Target: addiction module toxin, HicA family, from Actinomycetota.

Target sequence: MVSELPTRKVVKAFKDAGWTRGRTQGSHSVYDCPCGQHTFSLPDGHKTISPGVVRKVNDALTSCKEK

Starting antibody Fv, numbered sequentially along each chain: VH: QVQLVQSGAEVKKPGSSVKVSCKASGGSLYRHAVGWVRQAPGQGLEWVGSVVVRLDYINYARKFQGRVTITADKSSNIAYMELTSLRFEDTAVYYCARFDLTPPKSPGSPSLTFLAVWGQGTTVTVSS VL: QSALTQPPSASGSPGQSVTISCTGTYNSGVNMDGVSWYQQHAGKVPKLMIFEASKRPSGVPDRFSGSKSGNTASLTVSGLQAEDEADYYCSSELGGTGVLVFGGGTKLTVL

Nothing was measured at the bench; all structures and effects on binding are a model's predictions.

The first trial made heavy R54D in the starting design, which served as the initial template. Heavy R54, in CDR-H2, lay against target L61 and hydrogen-bonded to its backbone. Set against the template, the variant was predicted to bind less well. It had no reliable pose, but the short, acidic aspartate probably could neither cover the leucine nor donate that hydrogen bond.

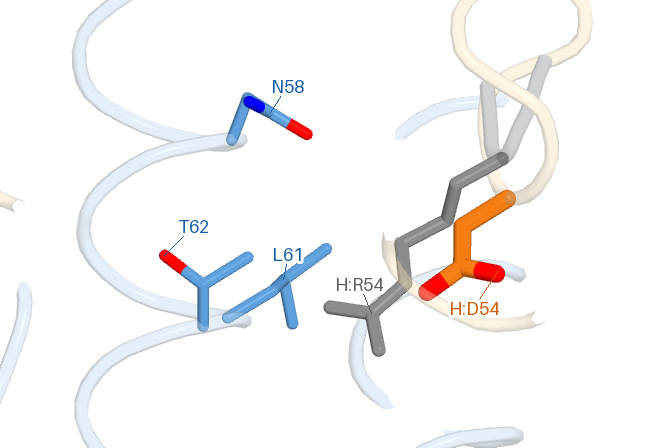
Heavy R54D near target N58, L61 and T62, with the old side chain gray, the new one orange and target residues blue. Here and below, any dashes link polar atoms that lie close in one sampled model; the description keeps to bonds found in a majority of the models.

Trial 2 made heavy L55T in CDR-H2, where the leucine touched target L5 and V57. With this substitution, the complex was expected to be less stable. The model did not settle on a placement; a smaller, more polar side chain was presumably a poor match for two aliphatic partners.

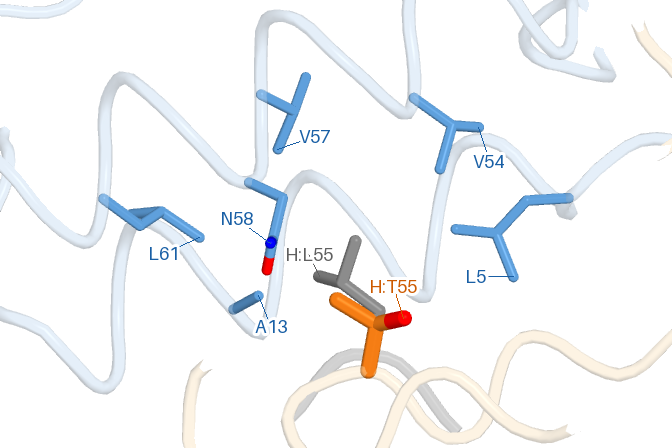
Heavy L55T, laid onto the template's pose, with target L5, V54, V57 and L61.

Trial 3 made heavy T102E in CDR-H3, at a residue whose backbone hydrogen-bonded to target R55. The substitution appeared to lower predicted affinity. Glutamate might have been expected to suit a nearby arginine, but the original bond did not involve the side chain, and without a dependable pose the loss went unexplained.

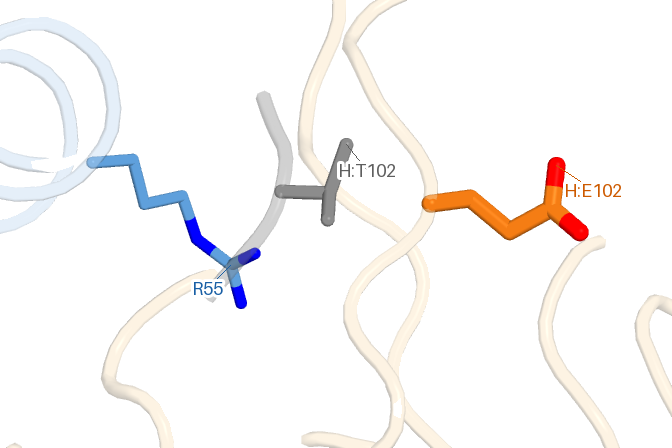
Heavy T102E, laid onto the template's pose, beside target R55.

Trial 4 combined heavy R54Y + heavy L55T + light G96Q. Heavy R54 contacted target L61, heavy L55 touched target L5 and V57, and the backbone of light G96, in CDR-L3, hydrogen-bonded to target R55. Computed binding was inferior to the template's. The new contacts could not be established. Heavy L55T had been unfavorable alone and may have contributed, but the other substitutions were not tested separately.

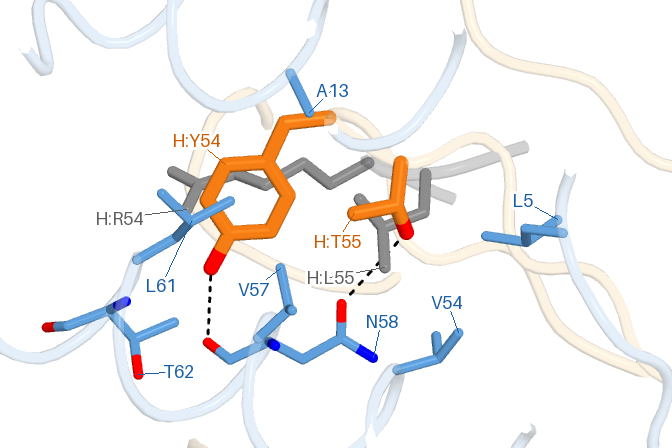
Heavy R54Y + heavy L55T, with target residues including L5, V57, L61 and T62.

Trial 5 made light V99W in CDR-L3, where the valine rested against target V2. With tryptophan there, the complex was predicted to be about as stable as before, and the template was kept. The ring reached target M1 as well as V2. Chain ends are often mobile, which may be why the extra contact brought no clear benefit.

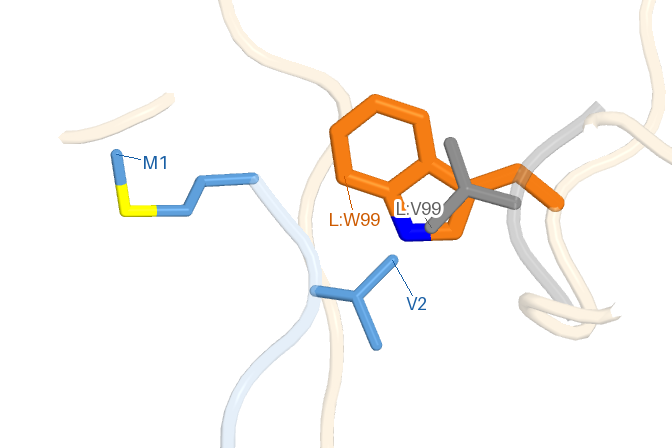
Light V99W beside target M1 and V2.

Trial 6 made heavy R54F, replacing the arginine that met both the side chain and backbone of target L61. Modelled affinity came out lower. No trustworthy pose emerged. Phenylalanine can pair well with leucine, so the difficulty may have been the shape of its broad, rigid ring.

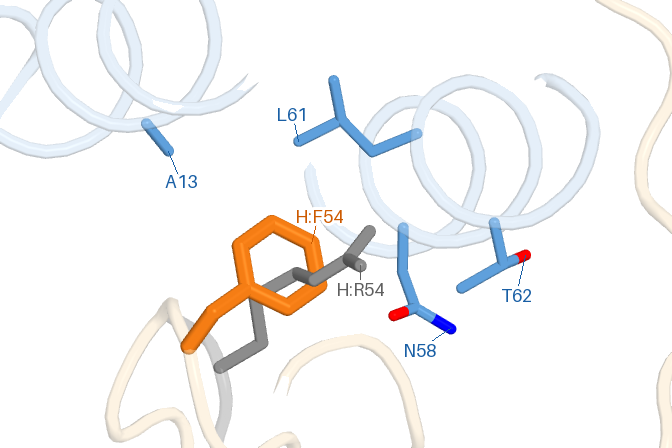
Heavy R54F with target A13, N58, L61 and T62.

Trial 7 made heavy N59Y in CDR-H2, where the asparagine hydrogen-bonded to the backbone of target S3. Compared with the template, the variant was a poorer predicted binder. Its placement was uncertain, but tyrosine may have been too long to reproduce a close polar contact with the target's main chain.

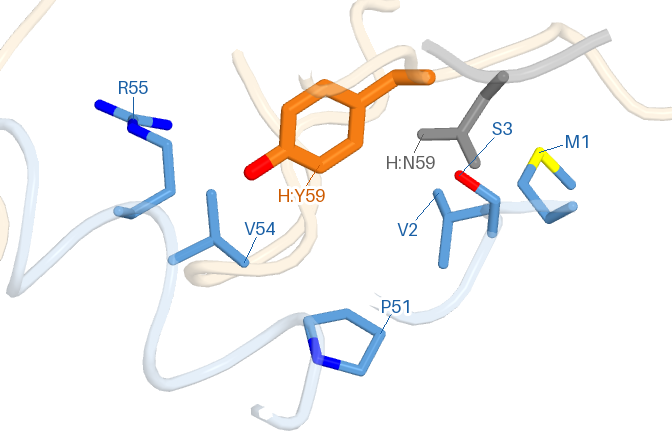
Heavy N59Y with target residues including M1, V2, S3 and P51.

Trial 8 made heavy R54G, removing the side chain that contacted target L61. The resulting complex was computed to be less stable. The model gave no firm geometry; glycine would presumably leave the leucine uncovered and could also loosen CDR-H2.

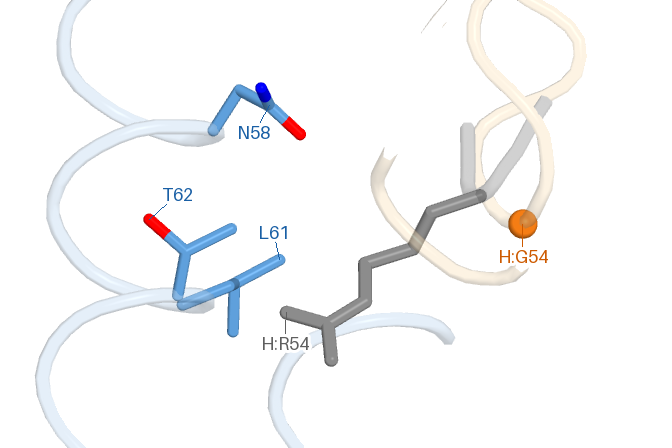
Heavy R54G near target N58, L61 and T62.

Trial 9 made heavy R54M, again replacing the arginine that touched and hydrogen-bonded to target L61. Predicted affinity was far higher, and the variant became the template. Methionine gave up the hydrogen bond but stayed against target L61, while heavy L55 gained contacts with target V10 and N58, and heavy R31 with target T62. A long, flexible, uncharged side chain probably fitted this helical surface and let its neighbors settle in, as aspartate, phenylalanine and glycine apparently had not.

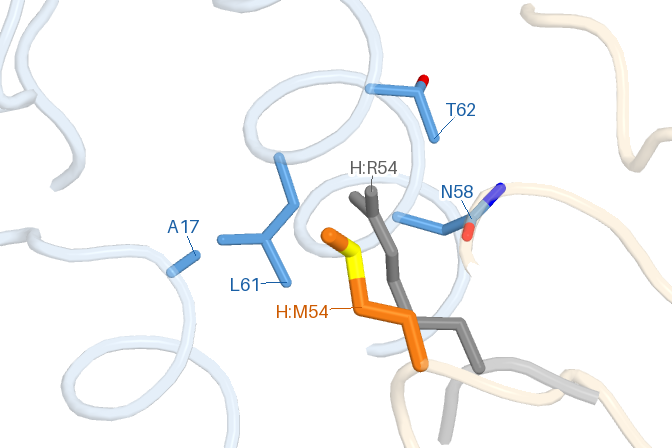
Heavy R54M with target A17, N58, L61 and T62.

Trial 10 combined heavy Y30V + heavy D56T + heavy S111E. Heavy Y30, in CDR-H1, grazed target D16 and A17; heavy D56, in CDR-H2, held target K9 by a salt bridge and a backbone hydrogen bond; and heavy S111, in CDR-H3, touched and hydrogen-bonded to target R55. Set against the template, predicted binding was far inferior. No reliable structure was obtained. Losing the charge opposite target K9 was a plausible cause, though the three effects could not be separated.

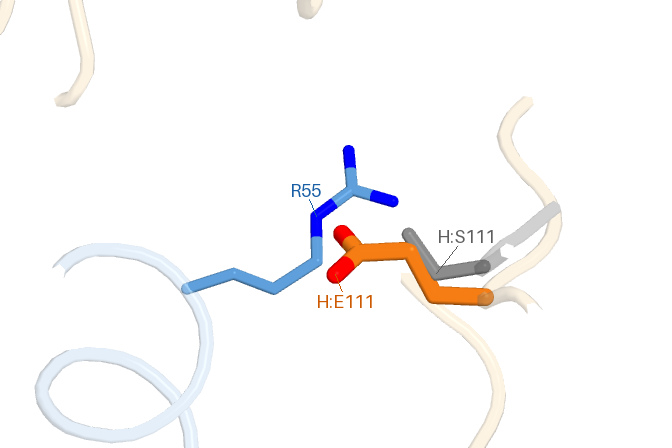
Heavy S111E, laid onto the template's pose, beside target R55.

Trial 11 combined heavy L55Y + heavy Y57G + heavy L101F. Heavy L55 now sat among target L5, V10, V57, N58 and L61. Nearby, heavy Y57 covered target L5 and V54 and hydrogen-bonded to the backbone of target S3. Heavy L101, in CDR-H3, touched target R55, and its backbone bonded to target N58. With these substitutions, the complex was expected to be much less stable. The pose was unresolved. Crowding at heavy 55 and a gap at heavy 57 were both possible, but no single substitution could be blamed.

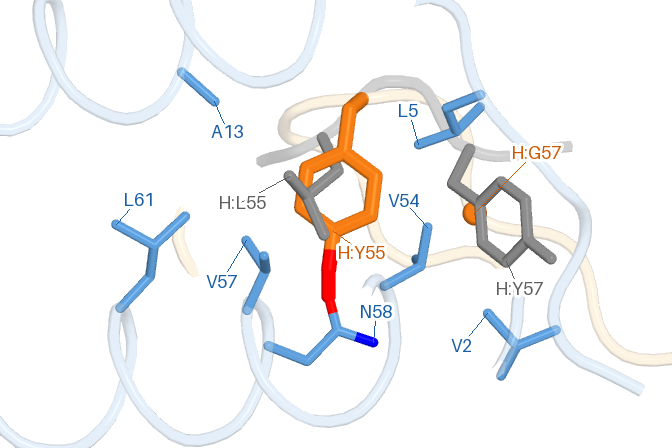
Heavy L55Y + heavy Y57G, with target residues including L5, V54, V57 and L61.

Trial 12 made heavy D56Y, replacing the aspartate paired with target K9. This appeared to leave computed affinity much lower. The variant could not be placed with confidence. Tyrosine cannot form a salt bridge, so the result suggested that the negative charge mattered, although added bulk may also have played a part.

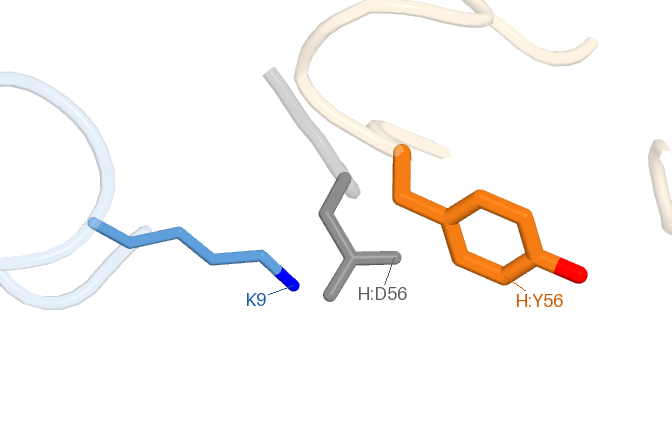
Heavy D56Y beside target K9.

Trial 13 made heavy L55I, at the leucine surrounded by target L5, V10, V57, N58 and L61. Modelled binding fell far below the template's. There was no dependable pose to inspect. Isoleucine matches leucine in size and is similarly hydrophobic, but like threonine it branches next to the backbone, so this position probably required leucine's particular shape.

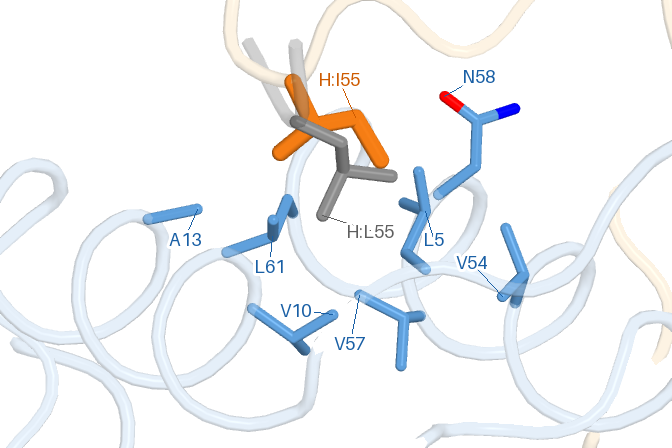
Heavy L55I with target residues including L5, V10, V57, N58 and L61.

Trial 14 made heavy Y57L, where tyrosine lay over target L5 and V54 and bonded to the backbone of target S3. With leucine, the complex was predicted to be less stable. It kept both nonpolar contacts and added target V2, but the hydrogen bond disappeared, as did the one from heavy N59 to target S3. Heavy L55 also lost target V10, and heavy R31 lost target T62. New contacts, including bonds from heavy Y30 and R31 to the backbones of target D16 and L61, apparently did not compensate. The tyrosine probably helped anchor the target's N-terminal segment.

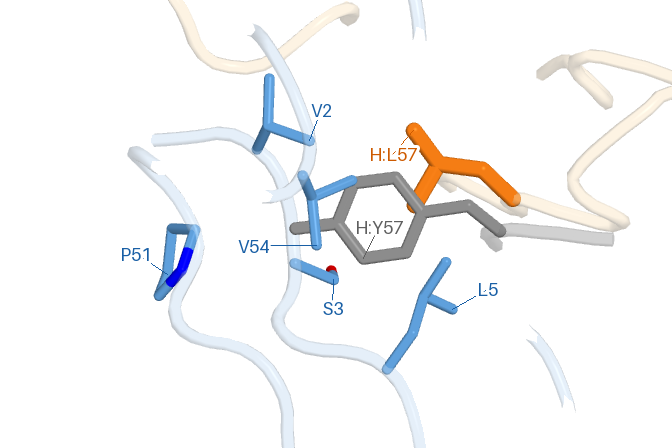
Heavy Y57L with target V2, S3, L5, P51 and V54.

Trial 15 made heavy L112R, at a CDR-H3 position with no consistent target contact. Predicted affinity came out higher, and the substitution joined heavy R54M in the template. The arginine had no lasting contact either, but heavy L55 reached target A13, heavy P103 touched target R55, and heavy T113 hydrogen-bonded to that same residue. The effect seemed indirect, perhaps through the conformation of CDR-H3.

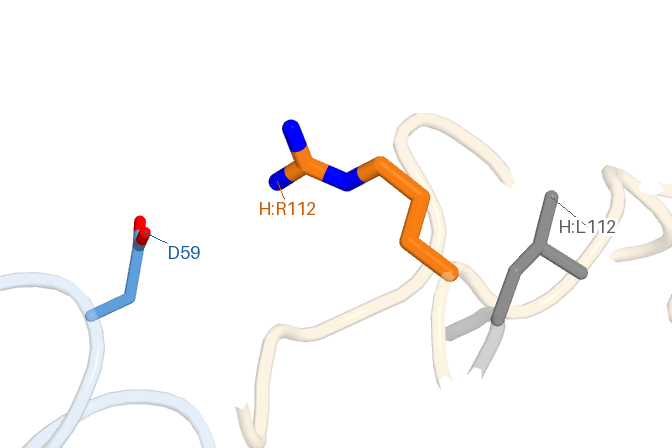
Heavy L112R with target D59.

Trial 16 made heavy V53R in CDR-H2, where the valine did not regularly touch the target. Compared with the template, computed binding was far poorer. No firm pose was found, and contacts did not explain the result. The valine may have supported the loop that presented heavy M54 and L55.

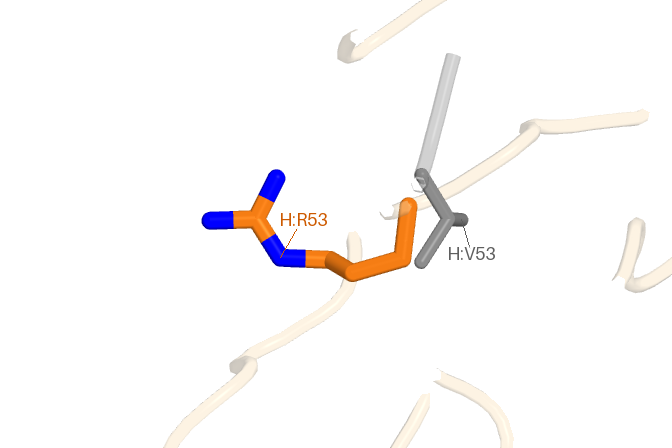
Heavy V53R, with no target residue close enough to be drawn.

Trial 17 combined heavy P110L + light G96Y + light G98Y. Heavy P110, in CDR-H3, had no persistent target contact. In CDR-L3, the backbone of light G96 hydrogen-bonded to target R55, which light G98 only brushed. With all three substitutions, the complex was expected to be more stable, and this variant became the template.

Heavy L110 lay against target R55 and K56, and light Y96 against target P51, G52 and R55. Light Y98 leaned on target R55 and hydrogen-bonded to it and to target N58. Heavy V52 also reached target N58, and heavy S111 gained bonds to target R55 and D59, while heavy L101 lost its contacts and heavy N59 its bond to the backbone of target S3. The larger side chains probably helped by enclosing the target arginine, though this trial alone could not apportion the credit.

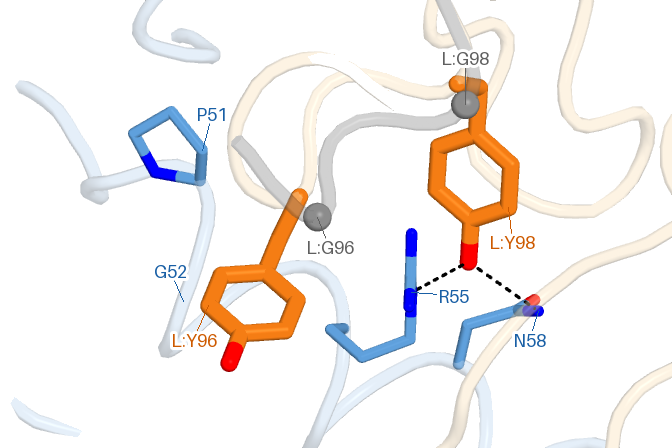
Light G96Y + light G98Y with target P51, G52, R55 and N58.

Trial 18 made light Y98G, reverting the tyrosine that touched target R55 and hydrogen-bonded to target R55 and N58. This left predicted affinity much lower, so the tyrosine stayed. Glycine only skimmed target R55, heavy V52 lost target N58, and light Y96 lost target G52. New backbone bonds from heavy S111 to target D59 and from light Y96 to target R55 apparently could not make up for this. The reversion isolated light Y98 as important in this setting, probably because it offered both a ring surface and hydrogen bonding.

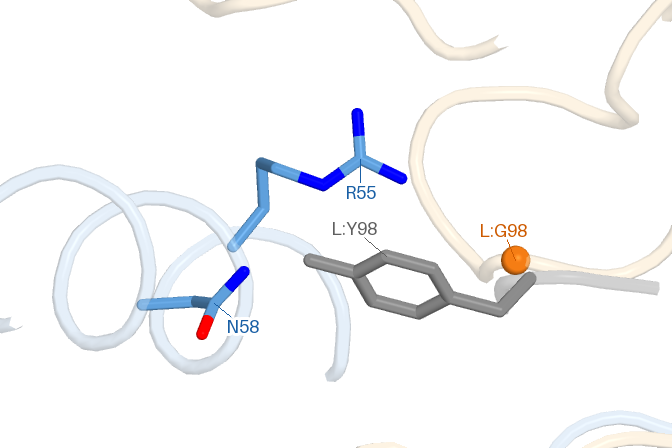
Light Y98G beside target R55 and N58.

The best design overall came from trial 17 and was predicted to bind far better than the start, with a confidently modelled interface. It carried heavy R54M + heavy P110L + heavy L112R + light G96Y + light G98Y.

Final sequence: VH: QVQLVQSGAEVKKPGSSVKVSCKASGGSLYRHAVGWVRQAPGQGLEWVGSVVVMLDYINYARKFQGRVTITADKSSNIAYMELTSLRFEDTAVYYCARFDLTPPKSPGSLSRTFLAVWGQGTTVTVSS VL: QSALTQPPSASGSPGQSVTISCTGTYNSGVNMDGVSWYQQHAGKVPKLMIFEASKRPSGVPDRFSGSKSGNTASLTVSGLQAEDEADYYCSSELGYTYVLVFGGGTKLTVL

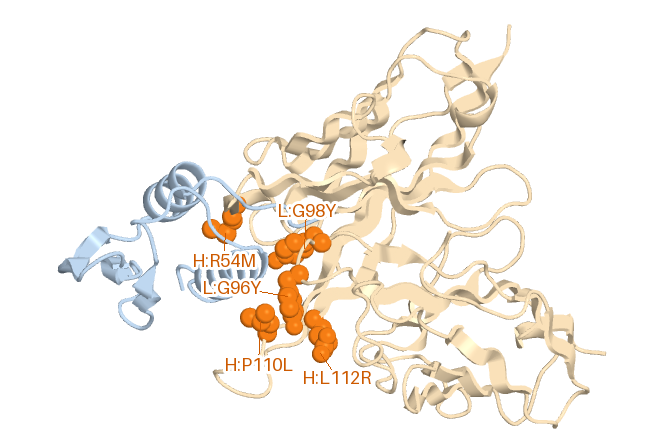
The whole final complex, with the target pale blue, the binder pale orange and side chains that differ from the start as orange spheres.

Taken together, the predictions favored a binder that engaged two neighboring areas of the target. The first was the nonpolar surface of target L5, V10, V54, V57 and L61, met by CDR-H2. Here they favored flexible, uncharged methionine at heavy 54, leucine at heavy 55, and tyrosine at heavy 57 for both coverage and a hydrogen bond. At the edges, they preferred acidic heavy D56 opposite target K9 and small, polar heavy N59 beside target S3.

The second area centered on target R55 and N58. Tyrosine at light 98 had the clearest support, and light E93, which was never varied, supplied a salt bridge to target R55. Light Y96 and heavy L110 added surface around that arginine but were only introduced as part of a group, while heavy R112 seemed to help indirectly.

The predictions argued against aspartate, glycine or phenylalanine at heavy 54, beta-branched residues at heavy 55, tyrosine at heavy 56 or 59, leucine at heavy 57, arginine at heavy 53, glutamate at heavy 102 and glycine at light 98. Across the interface, they favored side chains of the fitting shape over hydrophobicity or bulk alone.